Substitutions in a nanobody against adenylosuccinate lyase

The starting design was a nanobody (VHH) of 119 residues, modelled against a largely helical surface of a target designated adenylosuccinate lyase. The sequence used may represent a single domain of that protein.

Target sequence: MTKEELHIALNSGRLSKVKIDLLVAKLKTRPDVIQPLLTAIFEQDKNNEFNASWVFDHLMREKLHFLIPHVSYFIRGTSTLTSESCMRPMAHTCQLLTEAYFKEAQPAFTDRVKVKELEPLVSICFDWLIGTHKAATKVFAMTSLYYLGKGFPWIHPELKQYLENTFSEGTPGYKNRAGKLLELLKKKTNF

Starting nanobody: QVQLVESGGGLVQAGGSLRLSCGASGTISSFFRVGWYRQASGKQRELVASIYRYGNTLYADSVKGRFTISRDNAKNTVYLQMNSLKPEDTAVYYCKALEGDPGNYYYYWGQGTQVTVSS

In silico complex, binder last:
Amino acid sequence: MTKEELHIALNSGRLSKVKIDLLVAKLKTRPDVIQPLLTAIFEQDKNNEFNASWVFDHLMREKLHFLIPHVSYFIRGTSTLTSESCMRPMAHTCQLLTEAYFKEAQPAFTDRVKVKELEPLVSICFDWLIGTHKAATKVFAMTSLYYLGKGFPWIHPELKQYLENTFSEGTPGYKNRAGKLLELLKKKTNF
Amino acid sequence: QVQLVESGGGLVQAGGSLRLSCGASGTISSFFRVGWYRQASGKQRELVASIYRYGNTLYADSVKGRFTISRDNAKNTVYLQMNSLKPEDTAVYYCKALEGDPGNYYYYWGQGTQVTVSS
Repeated sequence: MTKEELHIALNSGRLSKVKIDLLVAKLKTRPDVIQPLLTAIFEQDKNNEFNASWVFDHLMREKLHFLIPHVSYFIRGTSTLTSESCMRPMAHTCQLLTEAYFKEAQPAFTDRVKVKELEPLVSICFDWLIGTHKAATKVFAMTSLYYLGKGFPWIHPELKQYLENTFSEGTPGYKNRAGKLLELLKKKTNF
Repeated sequence: QVQLVESGGGLVQAGGSLRLSCGASGTISSFFRVGWYRQASGKQRELVASIYRYGNTLYADSVKGRFTISRDNAKNTVYLQMNSLKPEDTAVYYCKALEGDPGNYYYYWGQGTQVTVSS
């Protein structure tokens, strides 16, 4: 599949799950498509941004290492998003990236990406967690912040305080993730 | 370095109101979070209310519906409006600011202002 064929497919109206899965299958050997996918998402073109973000999310679930040369571009563009449908898949990739980097400490990531390059994700993830966003976006954001807190320790006290104060009003999905993170954060209480 | 100065404390009867002010030497709207904390004699310091850069607010359960945190960027000040005051609200109230965007973080504390609620 050429880049022109990919562009045409992304602009063909909202794609079905079957068509998304077929596209992702063709792109699993194509790290060169990460740049055009991100560009389509960050230009926020209503004709293709939804399809581009859905393809990107599914591709990142299997081929996260394709993101490594593009981490700074991903972070910078993600900070510009206004579409909720694009924010959710980008937040999921933030969780995958911070898990690969801080939870698993995968050498492919830690050798190629400096911890300082991940720092702007902190503000982005707090924006998603605190702002008016869907529960799934908030769940990905709070999980990302937990792992970012292994590199930026000030995050853990702030995250703990926020989750404690918002727990009772959370949706079931919010409470499930927040509860698990609060258990982990209790083991690191410092005053 | 940023300095925070609280004002507006004092003695008030139960059921009364006070408005605390936290003035900053830096730009208050640039802080990630500004919060009010209180410490009653012999107790741990506890969060009362927070306001984030984005305008979102949080309140401790004990003050919800009675206290309101707000920010006035033109006056470079964060306020805590305290209504329906109870004797258990008696404490030293501290302003705390977090300057942490992007990735730098400094916590600044004010010196505190006493609030005494008589029965």

Residues are numbered sequentially along each chain, with no antibody numbering scheme. All structures, and all verdicts on whether binding rose, fell or held steady, came from computation rather than measurement.

The starting design touched the target with all three CDR loops and part of its framework. In CDR1, F32 lay against target F126, and R33 formed a salt bridge with target E158. In CDR2, Y52 rested on target I130 and Y162, and L58 also met target Y162. Nanobody Y54 lay along target D127 and hydrogen-bonded to it, while N56 touched target I130 and hydrogen-bonded to its backbone. In CDR3, L98 covered target W154 and E158, Y105 leaned on target W154, and Y107 made a hydrogen bond to target E158. From the framework, Y37 hydrogen-bonded to target Q161, L47 sat against that same glutamine, and K64 paired with target E169.

Each mutant carried one nanobody substitution and was compared with the reference, meaning the best design up to that point. The starting design was the first reference.

1. Y105S, in CDR3, was predicted to be damaging. The tyrosine had rested against target W154, and with serine in its place the nanobody could not be positioned reliably. Serine keeps a hydroxyl but has almost no surface to offer an indole ring, so the loss of aromatic contact was a plausible cause. The reference kept Y105.

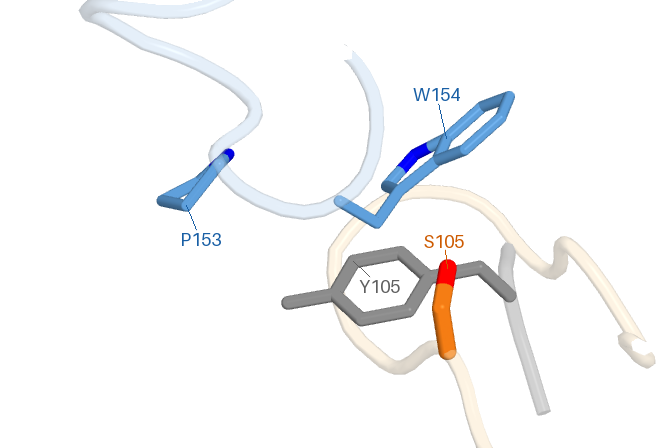
Y105S near target P153 and W154, with the old side chain in gray, the new one in orange and target residues in blue, as in all the close-ups. Throughout, dashed lines are the polar contacts of just the one model drawn; the text counts only contacts that most of the models share.

2. With Y105L, the modelled interface deteriorated. Leucine retains much more hydrophobic bulk than serine, yet this mutant also lacked a dependable binding geometry. Taken together, the two results suggested that target W154 needed more than a greasy neighbour here, perhaps the reach and flat face of a ring. The substitution was dropped.

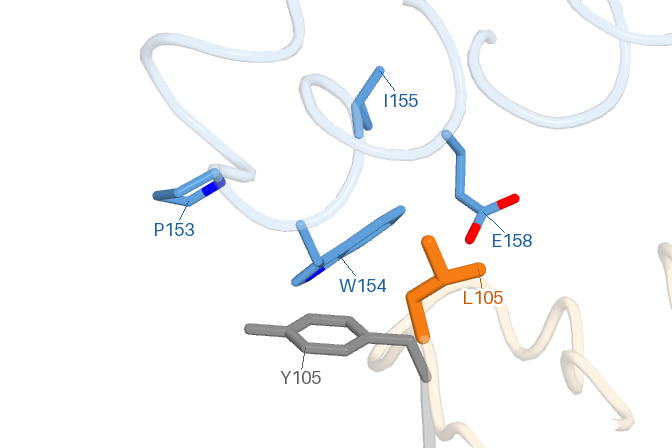
Y105L shown with target P153, W154, I155 and E158.

3. Y52S, in CDR2, was predicted to diminish binding. Y52 had spanned target I130 and Y162, an aliphatic and an aromatic side chain that together present a hydrophobic patch. The serine mutant gave no trustworthy placement, so its contacts could not be read. A residue this small would probably leave much of the patch uncovered. The starting design remained the reference.

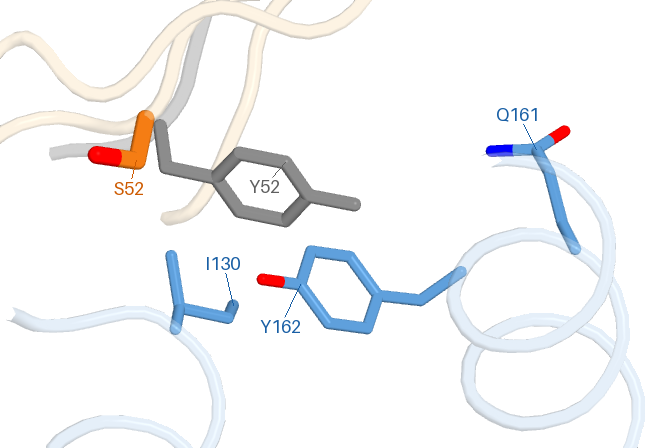
Y52S, with the mutant laid onto the reference pose, beside target I130, Q161 and Y162.

4. The predicted effect of Y52N was negative. Asparagine is somewhat larger than serine and has a planar amide, but the model again could not settle on how the nanobody bound. Both replacements were polar and shorter than tyrosine, which suggested that covering target I130 and Y162 mattered more than having a group able to hydrogen-bond. Y52 was retained.

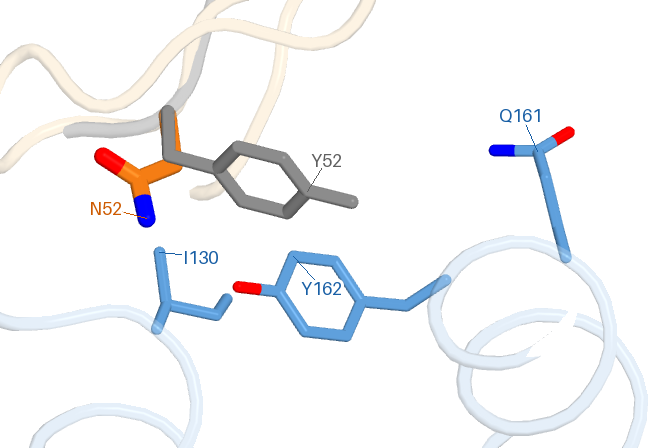
Y52N superposed on the reference pose, with target I130, Q161 and Y162.

5. G103Y, in CDR3, was predicted to weaken binding. The glycine had only grazed target E119, and the tyrosine mutant had no reliable pose. Glycine fits tight spaces and can adopt backbone angles that are costly for other residues, so a large ring might have crowded the target or distorted the loop. The reference did not change.

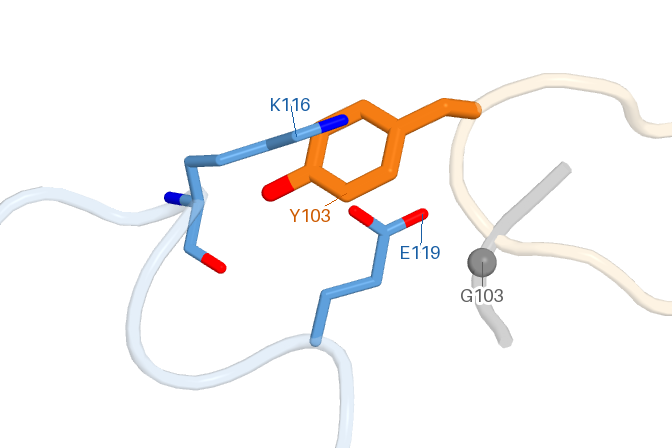
G103Y overlaid on the reference pose, near target K116 and E119.

6. G100V, also in CDR3, was predicted to boost binding greatly. G100 had made no lasting contact, whereas the valine settled against target W154, joining nanobody L98 and Y105 around that tryptophan. Elsewhere, nanobody R53 gained a hydrogen bond to target S123. The gain probably came from burying more of the indole with a compact hydrophobic group, and the branched side chain may also have steadied the loop. This mutant became the reference.

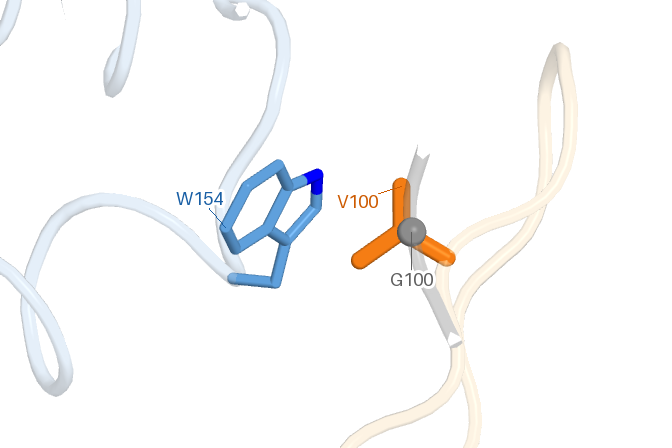
G100V next to target W154.

7. F32V, in CDR1, was predicted to be severely damaging. In the reference, F32 touched both target F126 and target W154, bridging aromatic residues on separate helices. With valine, the placement of the nanobody became uncertain. Valine is hydrophobic but was presumably too short to span the gap, even though it had just suited a different position beside the same tryptophan. F32 stayed.

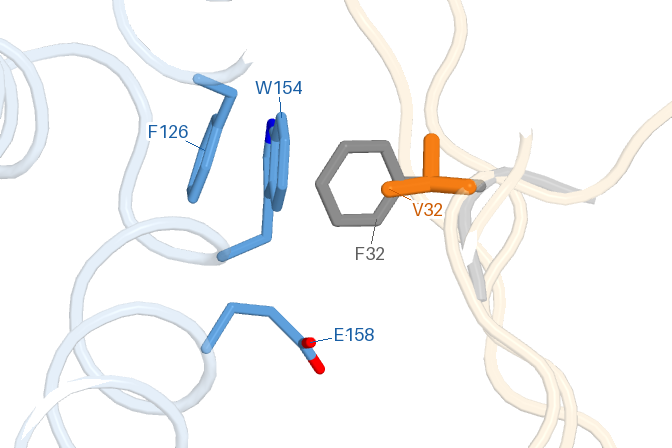
F32V, with the mutant set onto the reference pose, among target F126, W154 and E158.

8. The modelled interface deteriorated sharply with G103F. In the current reference, the backbone of G103 made a hydrogen bond to target E119. Phenylalanine lost that bond and lay instead against target V115, K116 and F152. Finding new neighbours was therefore no guarantee of improvement. As with tyrosine at this position, the ring may have forced the loop out of an arrangement that glycine allowed. The mutant was set aside.

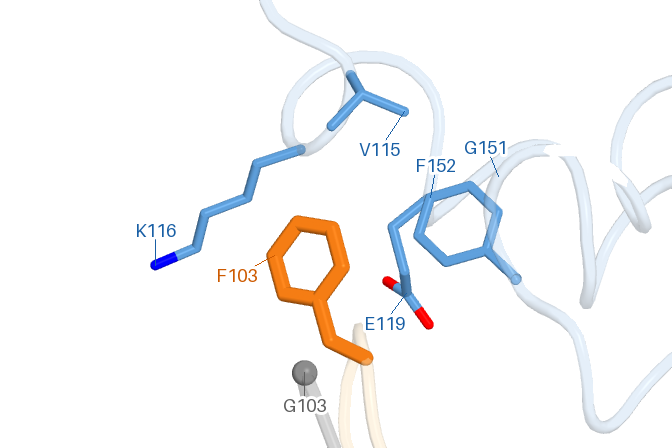
G103F shown with target V115, K116, E119, G151 and F152.

9. V34T, in CDR1, was predicted to be advantageous. Neither valine nor threonine made a persistent contact with the target, so the contacts did not explain the gain. The two residues have nearly the same shape, with a hydroxyl replacing a methyl, and this position usually faces into the nanobody fold. An indirect effect on the seating of neighbouring F32 and R33 was conceivable but not demonstrated. The mutant, carrying both G100V and V34T, became the reference.

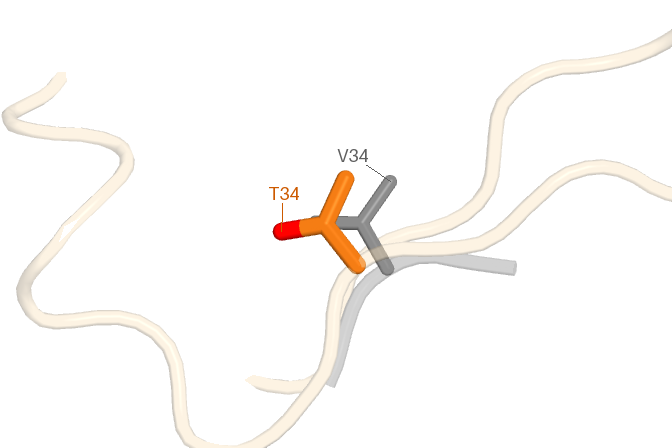
V34T, with no target residue near enough to be drawn.

10. For V100P, the predicted effect was strongly negative. Proline still touched target W154, but the interface changed well away from CDR3. Nanobody Y52 lost contact with target Y162, nanobody Y54 lost contact with target I130, and nanobody D61 came close to target E169, bringing like charges together. Proline restricts the backbone and removes its amide hydrogen, so it may have reshaped CDR3 and shifted the whole nanobody. V100 was kept.

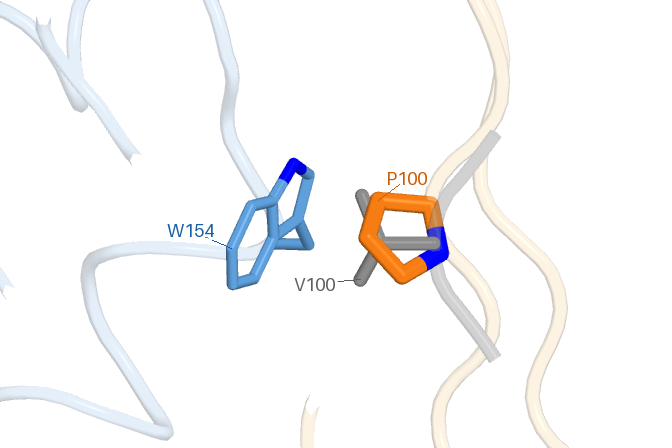
V100P beside target W154.

11. With Y54K, in CDR2, the modelled interface improved markedly. The tyrosine had by now been lying across target F126, D127 and I130. Lysine kept only the contact with target D127, running alongside it and forming a salt bridge. The hydrogen bonds from nanobody R53 to target S123 and from nanobody N56 to the backbone of target I130 both disappeared. A large predicted gain despite these losses suggested that matching the charge of the aspartate was worth more than the broader contact of the ring. Y54K was carried forward with G100V and V34T in the new reference.

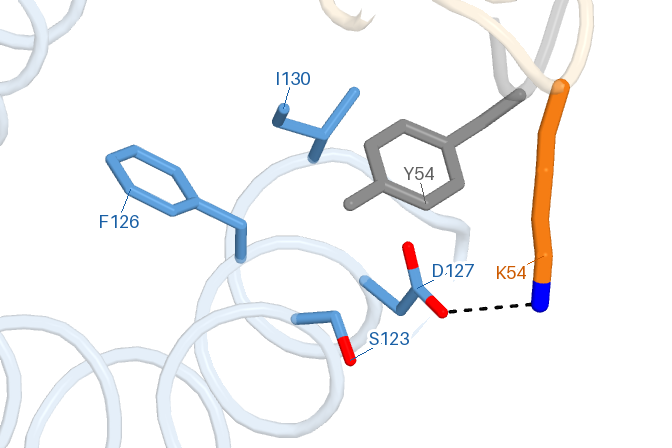
Y54K shown with target S123, F126, D127 and I130.

12. Y107L, in CDR3, was predicted to diminish binding. The tyrosine had donated a hydrogen bond to target E158, whereas leucine made no sustained contact with the target. Being shorter and wholly nonpolar, leucine had nothing to offer a carboxylate, although this mutant alone could not separate the loss of the hydroxyl from the loss of the ring. The reference stood.

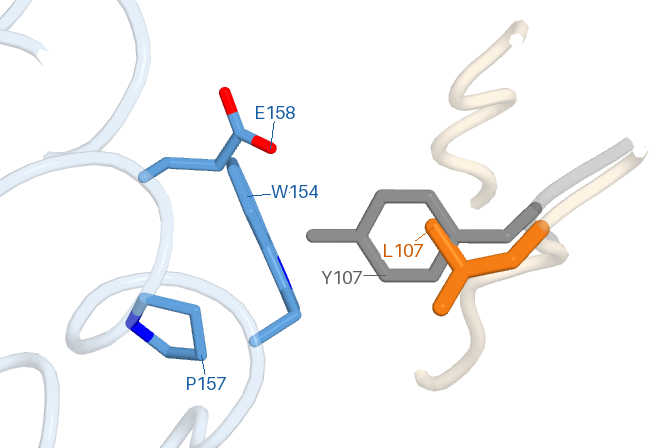
Y107L near target W154, P157 and E158.

13. R33I, in CDR1, was predicted to be tolerated, with no clear gain or loss. The salt bridge from R33 to target E158 gave way to a nonpolar contact between isoleucine and that glutamate. Meanwhile, nanobody K96 formed its own salt bridge with target E158, Y107 came to rest against the same residue, and Y37 gained close contact with target Q161. The neutral result probably reflected this compensation, with a nearby lysine taking over the role of the arginine. The reference retained R33.

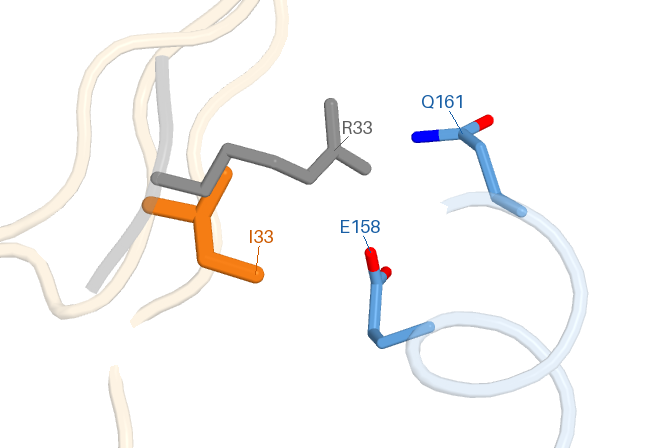
R33I shown with target E158 and Q161.

14. The predicted effect of Y107F was negative. Phenylalanine preserved the ring, but the hydrogen bond to target E158 was gone and only a glancing contact remained. Because this substitution removed just the hydroxyl, it pointed to that group as a real contributor, in agreement with the leucine mutant. Y107 was left in place.

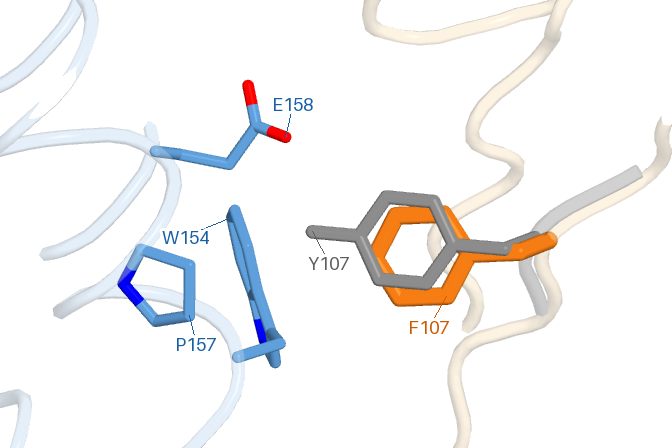
Y107F beside target W154, P157 and E158.

15. Y105L, now made in the reference carrying G100V, V34T and Y54K, was predicted to be highly damaging. This time the mutant could be positioned, and leucine touched target W154 as tyrosine had. The identity of the contact partner thus did not explain the drop. The likely difference lay in the quality of the fit, since a branched aliphatic group cannot present the broad face of an aromatic ring. The reference kept its tyrosine.

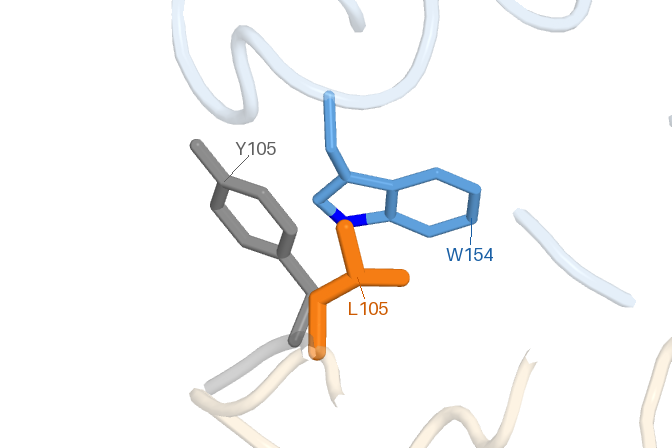
Y105L against target W154.

16. D101K, in CDR3, left predicted binding essentially unchanged. Aspartate and lysine each only brushed target E119. Reversing the charge near a glutamate might have seemed helpful, but no salt bridge formed, in contrast to the lysine at nanobody position 54. This side chain probably faced mostly into solvent, where its charge mattered little. The substitution was not adopted.

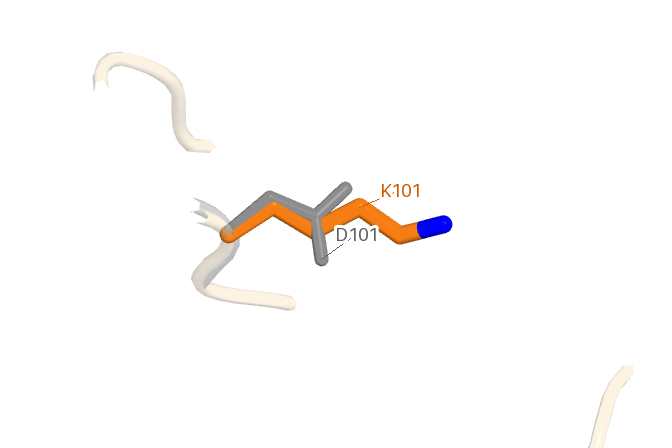
D101K, with no target residue close enough to appear.

17. F32W was predicted to be tolerated, leaving the interface about as good as before. Tryptophan bridged target F126 and W154 just as phenylalanine had. Set beside the valine mutant, this suggested that the position needed a side chain large enough to reach both aromatic partners, with no further reward for extra ring area. The reference continued with F32.

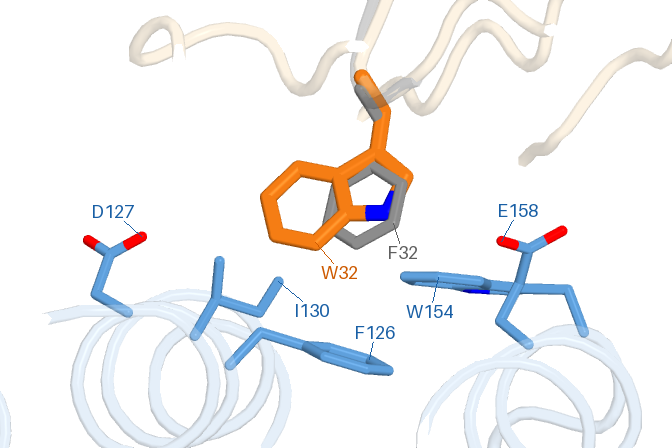
F32W among target F126, D127, I130, W154 and E158.

18. With G103A, the modelled interface deteriorated. The backbone hydrogen bond to target E119 was lost, and alanine made no stable contact in its place. Even a single methyl group was unfavourable, as the tyrosine and phenylalanine rings had been. The simplest inference was that the loop depended here on the backbone freedom of glycine, or on its lack of a side chain. G103 was retained.

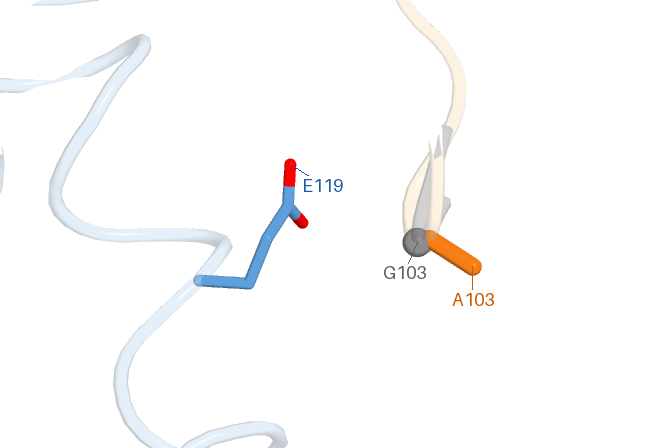
G103A near target E119.

The best design overall was the reference established by mutant 11, which combined V34T, Y54K and G100V. It was predicted to bind far better than the starting design, and its interface was modelled with confidence.

Final nanobody: QVQLVESGGGLVQAGGSLRLSCGASGTISSFFRTGWYRQASGKQRELVASIYRKGNTLYADSVKGRFTISRDNAKNTVYLQMNSLKPEDTAVYYCKALEVDPGNYYYYWGQGTQVTVSS

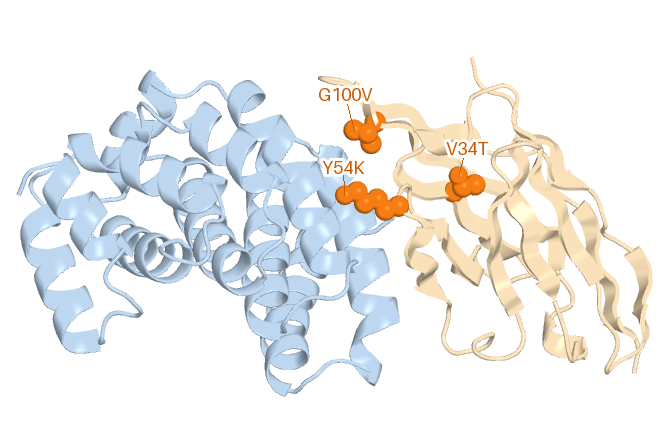
The whole final complex, with the target in pale blue, the nanobody in pale orange and the side chains that differ from the start as orange spheres.

The predictions favoured a binder that surrounded target W154 with well-fitted hydrophobic groups. That meant a large aromatic residue, phenylalanine or tryptophan, at nanobody position 32 to reach target F126 as well, tyrosine at 105, and valine at 100 alongside L98. They also favoured tyrosine at nanobody position 52 to cover target I130 and Y162.

Around this core, the acidic residues of the target were best served by partners that actually reached them: lysine at nanobody position 54 for target D127, the hydroxyl of Y107 for target E158, and the backbone of G103 for target E119. Target E158 also kept a positive partner, supplied by either nanobody R33 or K96. Threonine was preferred to valine at nanobody position 34, for reasons the contacts did not reveal. Nanobody Y37 and L47 at target Q161, N56 at target I130, L58 at target Y162 and N165, and K64 at target E169 completed the interface, but their importance was not tested.

The predictions argued against small or aliphatic replacements for the nanobody rings at 32 and 105, small polar residues at 52, removal of the hydroxyl at 107, proline at 100, and any of the side chains tried at 103. A positive charge that found no partner, as at nanobody position 101, brought no predicted benefit.